User: The target is the extradiol ring-cleavage dioxygenase LigAB LigA subunit domain-containing protein from Alteromonadaceae, or possibly one domain of it. The binder is an antibody Fv, numbered sequentially along each chain.

Target sequence: MNDLLVKFLIAMDKDEKLKQQYVSDPKGTAEAFGLSDEDVQICAKNDVAAIKNRCEAEGADNLEISHSK

Starting design: VH: QITLKESGPTLVKPTQTLTLTCTFSGFSLSTRGIMLSWIRQPPGKALEWLASIKGSDKKFYNPSLKSRLTVTKDTSKNQVVLTMTNMDPVDTATYYCARIFSLKFDYWGQGTLVTVSS VL: DIQMTQSPSSLSTSVGDRVTITCRASQDMVRFVAWYQQKPGKAPKLLIYDNSYLQSGVASRFSGSGSGTDFTFTISSLQPEDVATYFCQQQNFGTVTFGQGTKLEIK

The predicted pose of the binder on its target:
């Protein structure tokens, strides 16, 4: 799987510590993981359609971003 | 075709600053999940990561060497430059430029041996 | 910092044998491990990525597994051309760490 956004979503789904770090600092966590500026914005905006499309293109389950806001 | 090639001096004296250039082709640093990194390997020893740079200009440095390292890029020339200050004989190594794609090094330059001696 | 402790440091075995190399992460924060083969005088070559996925063009006798802190690289049936040094690698928050390597030889 080469899509780093999809890897990030999978990592957050499986790792409660990373998920909580993301909730407290979404942009900082995504940037530190290595996401592009475009993909950081997809996460920050909770762009559900873009996330669904990216997951489907990789043959992955549709994943949701956990956030408080 | 993706290529990376290291260039710069092969011999430096102790205390000098090393400057190495990676010239790459076949990809863009603005592609998602791409970073360009410098890694060194002393003869017969393990790989040591030095620095990485993203197309956004975000930079990451090996914490043990951070005070000696600077990485910069020139996207118009497809170049990334490493500067390492205060070279010492223990810094003698093969220096590699390598591409990170989605958390893995999928392409490497051939490496350049830099010898530090008086 | 996350360290990757690789074992064994060297291994000598016979053609056709199963080879197993392990990397242990110092913290349970490593999610994606890659494995590399390096022959003398050459740059490393990517074999396995994301713990268990085979890189394109790599022989199927190479495999990987693991999660948490323990990651394993396997050669199912050692071939003469597999004499090399093997490294694991992880990346966490932009910081990259390699295992110290395993030198593989044939008896």
């Amino acid at each position: 799987m080469n899509d780093l956004l999809v890897k990030f979503l999978i990592a957050m789904d499986k790792d409660e510590k990373l998920k909580q770090q993301y909730v407290s600092d979404p942009k900082g966590t995504a940037e530190a993981f290595g996401l592009s500026d475009e993909d950081v914005q997809i996460c920050a905006k909770n762009d559900v359609a873009a996330i669904k499309n990216r997951c489907e293109a990789e043959g992955a389950d549709n994943l949701e971003i956990s956030h408080s806001k | 075709q993706i290529t990376l090639k290291e260039s710069g001096p092969t011999l430096v004296k102790p205390t000098q600053t090393l400057t190495l250039t990676c010239t790459f082709s076949g990809f863009s640093l603005s592609t998602r999940g791409i970073m360009l990194s410098w890694i060194r390997q002393p003869p017969g020893k393990a790989l040591e990561w030095l620095a990485s740079i993203k197309g956004s200009d975000k930079k990451f440095y090996n914490p043990s060497l951070k005070s000696r390292l600077t990485v910069t890029k020139d996207t118009s020339k497809n170049q990334v430059v490493l500067t390492m200050t205060n070279m010492d004989p223990v810094d003698t190594a093969t220096y590699y430029c390598a591409r990170i794609f989605s958390l893995k090094f999928d392409y490497w330059g051939q490496g350049t041996l830099v010898t530090v001696s008086s | 910092d996350i360290q990757m402790t690789q074992s064994p440091s060297s291994l000598s075995t016979s053609v056709g044998d199963r080879v197993t190399i392990t990397c242990r992460a110092s913290q349970d924060m490593v999610r994606f491990v890659a494995w590399y083969q390096q022959k003398p005088g050459k740059a490393p070559k990517l074999l396995i990525y994301d713990n268990s996925y085979l890189q394109s063009g790599v022989a199927s006798r190479f495999s990987g597994s693991g999660s948490g802190t323990d990651f394993t690289f396997t050669i199912s049936s050692l071939q003469p051309e597999d004499v090399a040094t093997y490294f694991c690698q992880q990346q966490n928050f932009g910081t990259v760490t390699f295992g110290q390597g395993t030198k593989l030889e044939i008896k």

What is the site like?

Advisor: It spans helices and loops. The target offers its N-terminal residues M1 to L4, nonpolar side chains such as I10, L18, A32 and F33, and a loop from G34 to S36. Its charged residues include K7, K14, D15, E38, D39 and R54. Every structure and binding effect described here is a computational prediction, not a measurement.

User: The first variant combines heavy-chain R to H at position 32 with light-chain G to L at position 94. Is that favourable or unfavourable for binding?

Advisor: Neither; it is predicted to be about neutral. Heavy-chain R32 forms salt bridges with target E38 and D39 but lies against the like-charged R54. Histidine instead hydrogen bonds to target S36 and D39. Light-chain L94 rests against target A32, replacing glycine's backbone hydrogen bond, and heavy-chain K58 gains a salt bridge to target E31. Gains and losses may cancel. The start remains the running best.

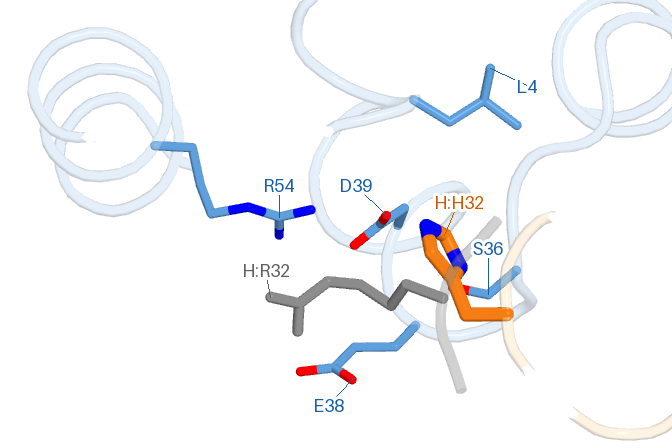
Heavy-chain R to H at position 32, with the old side chain gray, the new one orange, and target residues including S36, E38, D39 and R54 blue. Throughout, dashed lines are the polar contacts of just the one model drawn; the text follows the consensus of the predictions, so the two can differ.

User: Does heavy-chain S to D at position 102 bring stronger binding than the running best?

Advisor: No, predicted binding weakens. This CDR-H3 serine hydrogen bonds to the backbone of target N2 and holds target K7 through both its side chain and its backbone. The variant has no reliable pose, so the aspartate's contacts are unknown. A charged group may fit poorly where the small hydroxyl sits.

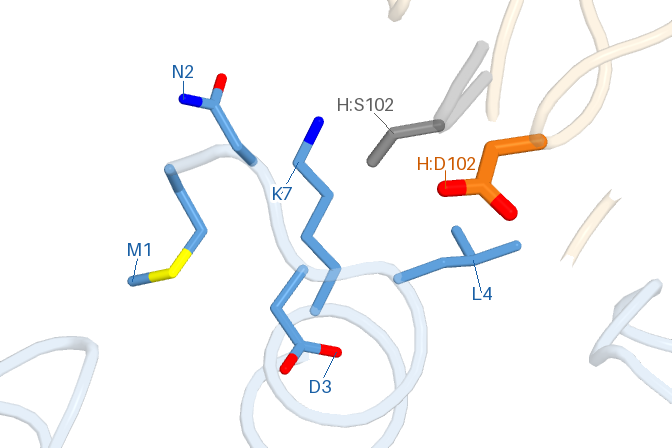
Heavy-chain S to D at position 102, with target M1 to L4 and K7.

User: Is binding enhanced by light-chain F to D at position 32?

Advisor: No, it is predicted to diminish. The phenylalanine, in CDR-L1, lies against target K7, and an aromatic ring suits the hydrocarbon part of a lysine. The variant cannot be placed with confidence, but losing that nonpolar surface is a plausible cost, even though aspartate complements the lysine's charge.

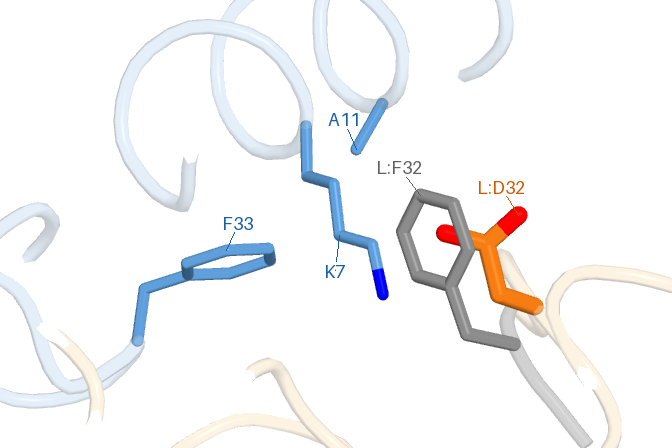
Light-chain F to D at position 32, with target K7, A11 and F33.

User: What do light-chain F to I at position 32 and G to S at position 94 together do to the strength of the complex?

Advisor: They are predicted to weaken it. The edits replace the ring beside target K7 and the CDR-L3 glycine whose backbone bonds to target A32. No dependable structure shows what the new residues do, and either edit could be responsible.

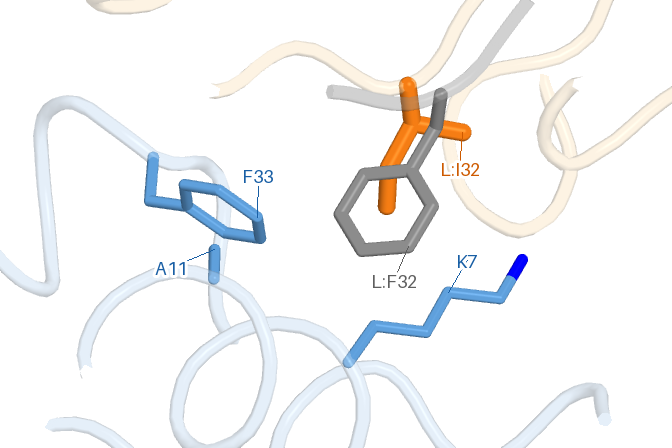
Light-chain F to I at position 32, with target K7, A11 and F33.

User: With heavy-chain K to Q at position 104, does the variant retain less affinity than the running best, or more?

Advisor: It retains less predicted affinity. The CDR-H3 lysine hydrogen bonds to target N2 while sitting near the positive target K7. A neutral glutamine would remove that repulsion, yet no net benefit appears. Its placement is uncertain, so contacts cannot explain the loss.

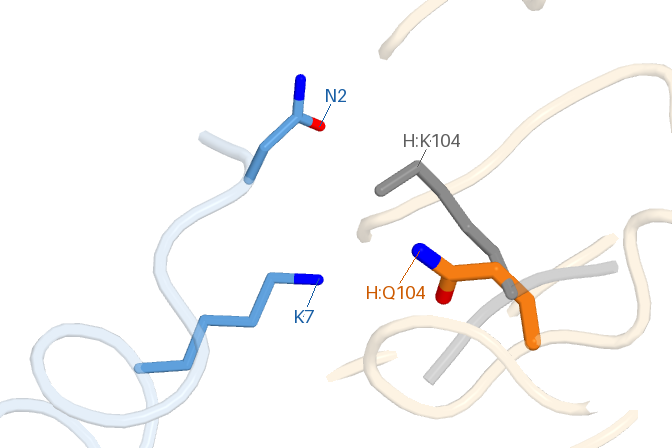
Heavy-chain K to Q at position 104, with target N2 and K7.

User: Hypothetically, would heavy-chain F to D at position 101 make this binder worse or better?

Advisor: Worse, by prediction. This CDR-H3 phenylalanine presses against target N2. No trustworthy pose emerges with aspartate, which probably cannot replace the broad face of the ring. The start is still the running best.

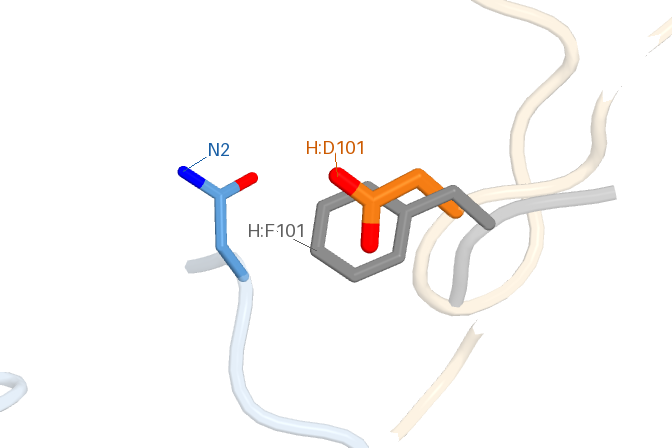
Heavy-chain F to D at position 101, with target N2.

User: Is light-chain F to M at position 93 favourable or unfavourable for binding?

Advisor: Favourable, as computed. In CDR-L3, the phenylalanine contacts target L18, Q21 and A32, whereas methionine settles against T29 and A32. Its flexible, nonpolar chain may follow this helical surface better than a rigid ring. Elsewhere, heavy-chain R32 gains contact with target S36, and heavy-chain K54 gains a hydrogen bond to the backbone of target E31. This variant becomes the running best.

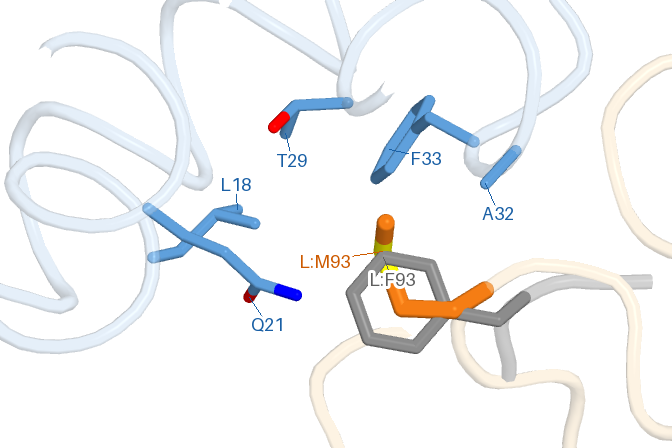
Light-chain F to M at position 93, with target L18, Q21, T29, A32 and F33.

User: Does light-chain N to Y at position 92 bring stronger binding than the running best?

Advisor: Yes, stronger binding is predicted. The CDR-L3 asparagine has no lasting contact with the target, and tyrosine only grazes target D15 and L18. Around it, light-chain R31 now lies against target K14 and hydrogen bonds to its backbone, and light-chain M93 reaches target L18. Heavy-chain K54 loses its bond to target E31. The benefit may come partly from the larger side chain positioning its neighbours. The edit joins light-chain M93 in the running best.

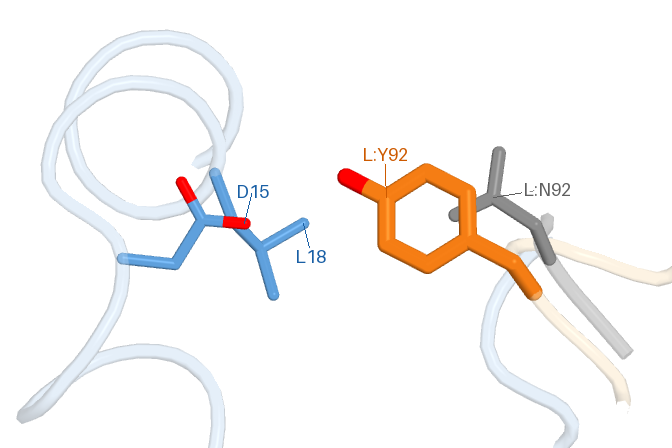
Light-chain N to Y at position 92, with target D15 and L18.

User: Is binding enhanced by light-chain G to W at position 94?

Advisor: No, predicted binding is greatly diminished. Tryptophan keeps the backbone hydrogen bond to target A32 and adds packing there, but neighbouring light-chain M93 loses a contact it has with target F33 in the running best. The bulky ring may shift the loop, although this small change in contacts does not fully explain so large a drop.

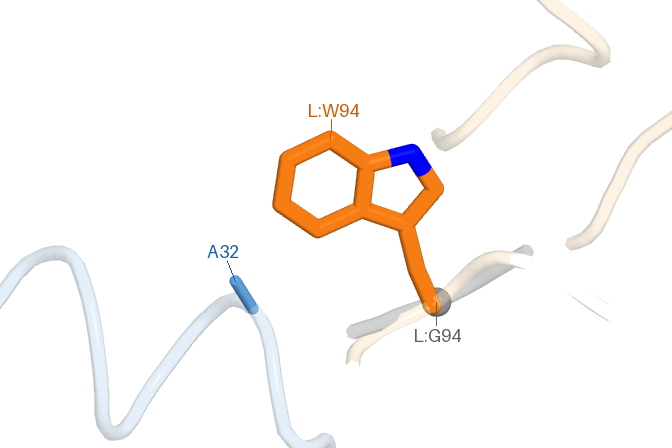
Light-chain G to W at position 94, with target A32.

User: What do heavy-chain F to H at position 101 and S to Y at position 102 do to the strength of the complex?

Advisor: They weaken it sharply in the prediction. The original pair supplies packing against target N2 and hydrogen bonds to N2 and K7. Histidine is more polar than phenylalanine, and tyrosine may be too large for the serine's place. With no reliable pose and both edits made together, the cause stays open.

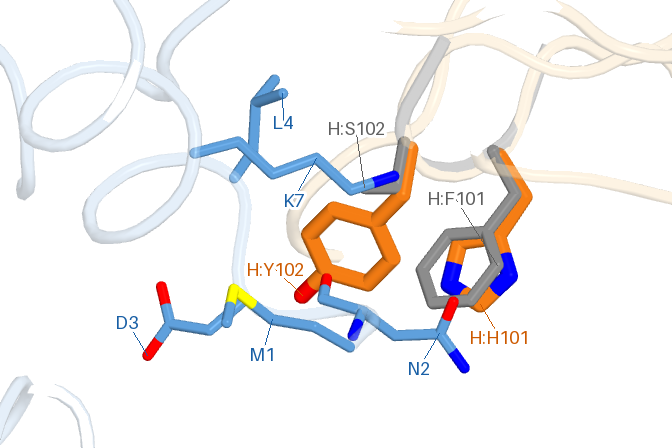
Heavy-chain F to H at position 101 and S to Y at position 102, laid onto the earlier design's pose, with target M1 to L4 and K7.

User: With heavy-chain L to W at position 103 and light-chain Y to E at position 49, does the variant retain less affinity, or more?

Advisor: Far less, as modelled. The CDR-H3 leucine sits against target L4 and F33. Tryptophan still meets L4, but exchanges packing against F33 for a hydrogen bond to its backbone. In the light-chain framework, Y49 only brushes target M1 and N2, while glutamate hydrogen bonds to the M1 backbone, as heavy-chain K104 now does too. The new bonds may not repay the lost nonpolar contact or the cost of taking a charge out of water, but neither edit is tested alone.

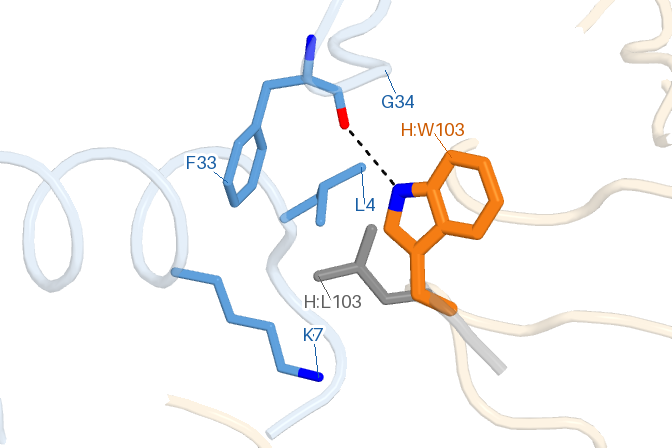
Heavy-chain L to W at position 103, with target L4, K7, F33 and G34.

User: Would heavy-chain K to A at position 104 make binding worse or better?

Advisor: Much worse, according to the prediction. Alanine loses the lysine's hydrogen bond to target N2 and makes no persistent contact of its own. Reaching N2 seems to matter more than escaping the like charge of target K7. The running best still carries only light-chain Y92 and M93 as edits.

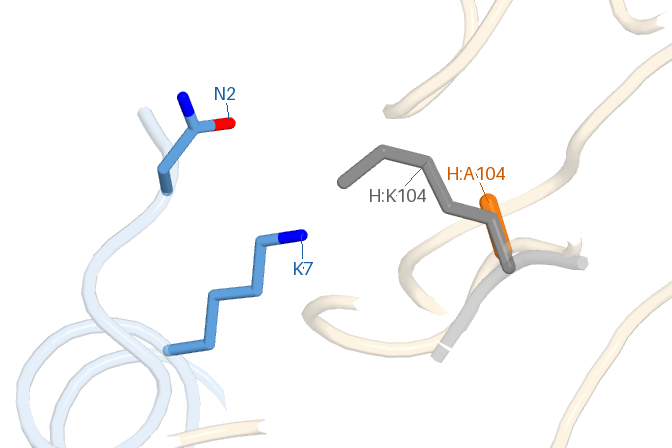
Heavy-chain K to A at position 104, with target N2 and K7.

User: Are heavy-chain K to Q at position 54 and K to R at position 104 together favourable or unfavourable?

Advisor: They are predicted to be favourable. In CDR-H2, glutamine keeps the lysine's contact with target G34 and its hydrogen bond to the L35 backbone, and adds a bond to the G34 backbone. An amide suits exposed backbone because it can both donate and accept hydrogen bonds. Heavy-chain R104 preserves the bond to target N2 and remains near K7. Meanwhile, heavy-chain L103 loses contact with target F33, and light-chain M93 with target T29. Neither edit can take the credit alone, and both enter the running best.

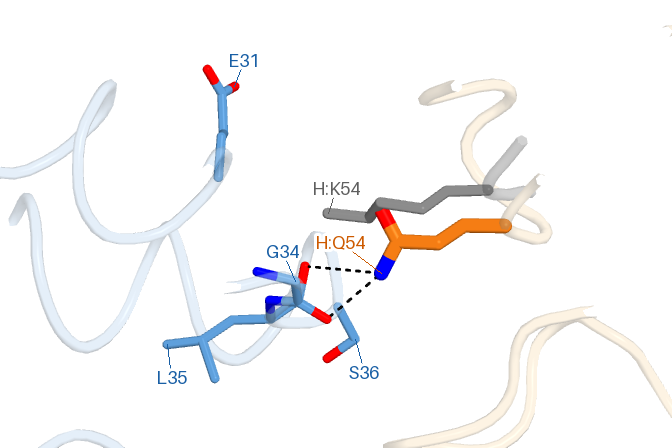
Heavy-chain K to Q at position 54, with target E31, G34, L35 and S36.

User: On this background, does heavy-chain S to D at position 102 bring stronger binding?

Advisor: No, modelled binding weakens. Aspartate lies against target N2, D3 and L4, hydrogen bonds to the D3 backbone, and keeps its own backbone bond to K7. However, the serine's bond to the N2 backbone and its side-chain bond to K7 are gone. Those losses, or an acid placed beside target D3, may outweigh the added contacts.

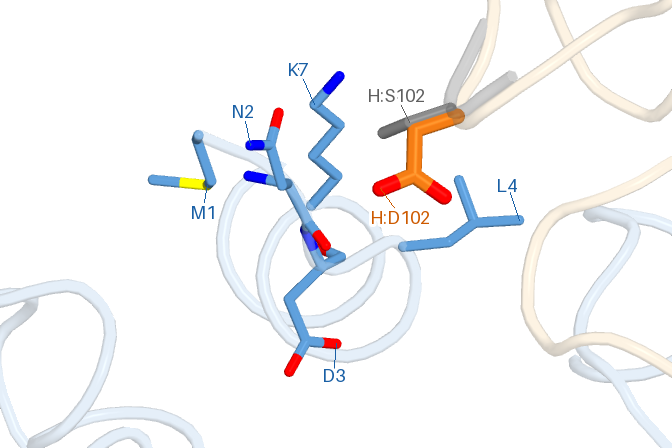
Heavy-chain S to D at position 102, with target M1, N2, D3, L4 and K7.

User: Is binding enhanced by heavy-chain S to P at position 56 with light-chain D to G at position 50?

Advisor: No, it is predicted to fall steeply. The CDR-H2 serine only skims target D37, whereas the CDR-L2 aspartate forms a salt bridge with target K7 and a hydrogen bond to the M1 backbone. Removing that carboxylate is a likely cost, though proline could also distort its loop. The variant's pose is uncertain, and the effects cannot be separated.

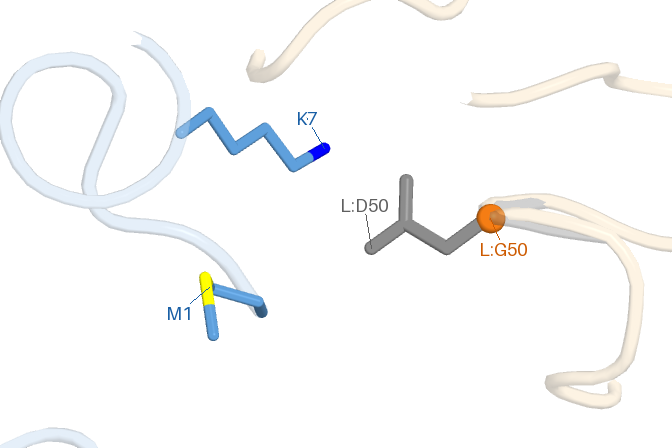
Light-chain D to G at position 50, laid onto the earlier design's pose, with target M1 and K7.

User: Which design is best overall?

Advisor: The one combining heavy-chain K to Q at position 54 and K to R at position 104 with light-chain N to Y at position 92 and F to M at position 93. It is predicted to bind far better than the start. In its confidently modelled interface, light-chain Y92 hydrogen bonds to target D15.

Final design: VH: QITLKESGPTLVKPTQTLTLTCTFSGFSLSTRGIMLSWIRQPPGKALEWLASIQGSDKKFYNPSLKSRLTVTKDTSKNQVVLTMTNMDPVDTATYYCARIFSLRFDYWGQGTLVTVSS VL: DIQMTQSPSSLSTSVGDRVTITCRASQDMVRFVAWYQQKPGKAPKLLIYDNSYLQSGVASRFSGSGSGTDFTFTISSLQPEDVATYFCQQQYMGTVTFGQGTKLEIK

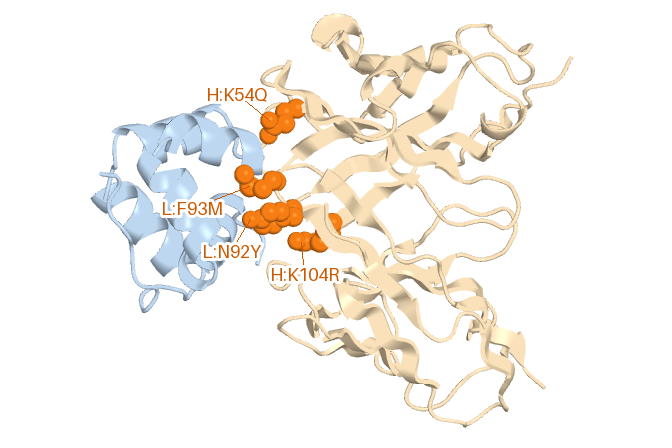
The whole final complex, with the target pale blue, the binder pale orange, and side chains that differ from the start as orange spheres.

User: What does this target want from a binder?

Advisor: The predictions favour a close fit around target N2, L4 and K7. On the heavy chain, that means a nonpolar ring at 101, a small hydroxyl at 102, leucine at 103, and a long, positive hydrogen-bond donor at 104. On the light chain, an aromatic residue at 32 and an acid at 50 meet target K7.

Further along, they favour light-chain tyrosine at 92 beside target D15, flexible methionine at 93 against target L18, A32 and F33, and glycine at 94 bonded to the A32 backbone. Heavy-chain Q54 offers an amide to the backbone of target G34 and L35. Heavy-chain R32 pairs with target E38, though it appears replaceable in one combination.

The predictions argue against aspartate at heavy-chain 101 or 102 or light-chain 32, glutamine or alanine at heavy-chain 104, and tryptophan at light-chain 94. Paired edits also suggest caution about enlarging heavy-chain 102 or 103, or removing the acid at light-chain 50.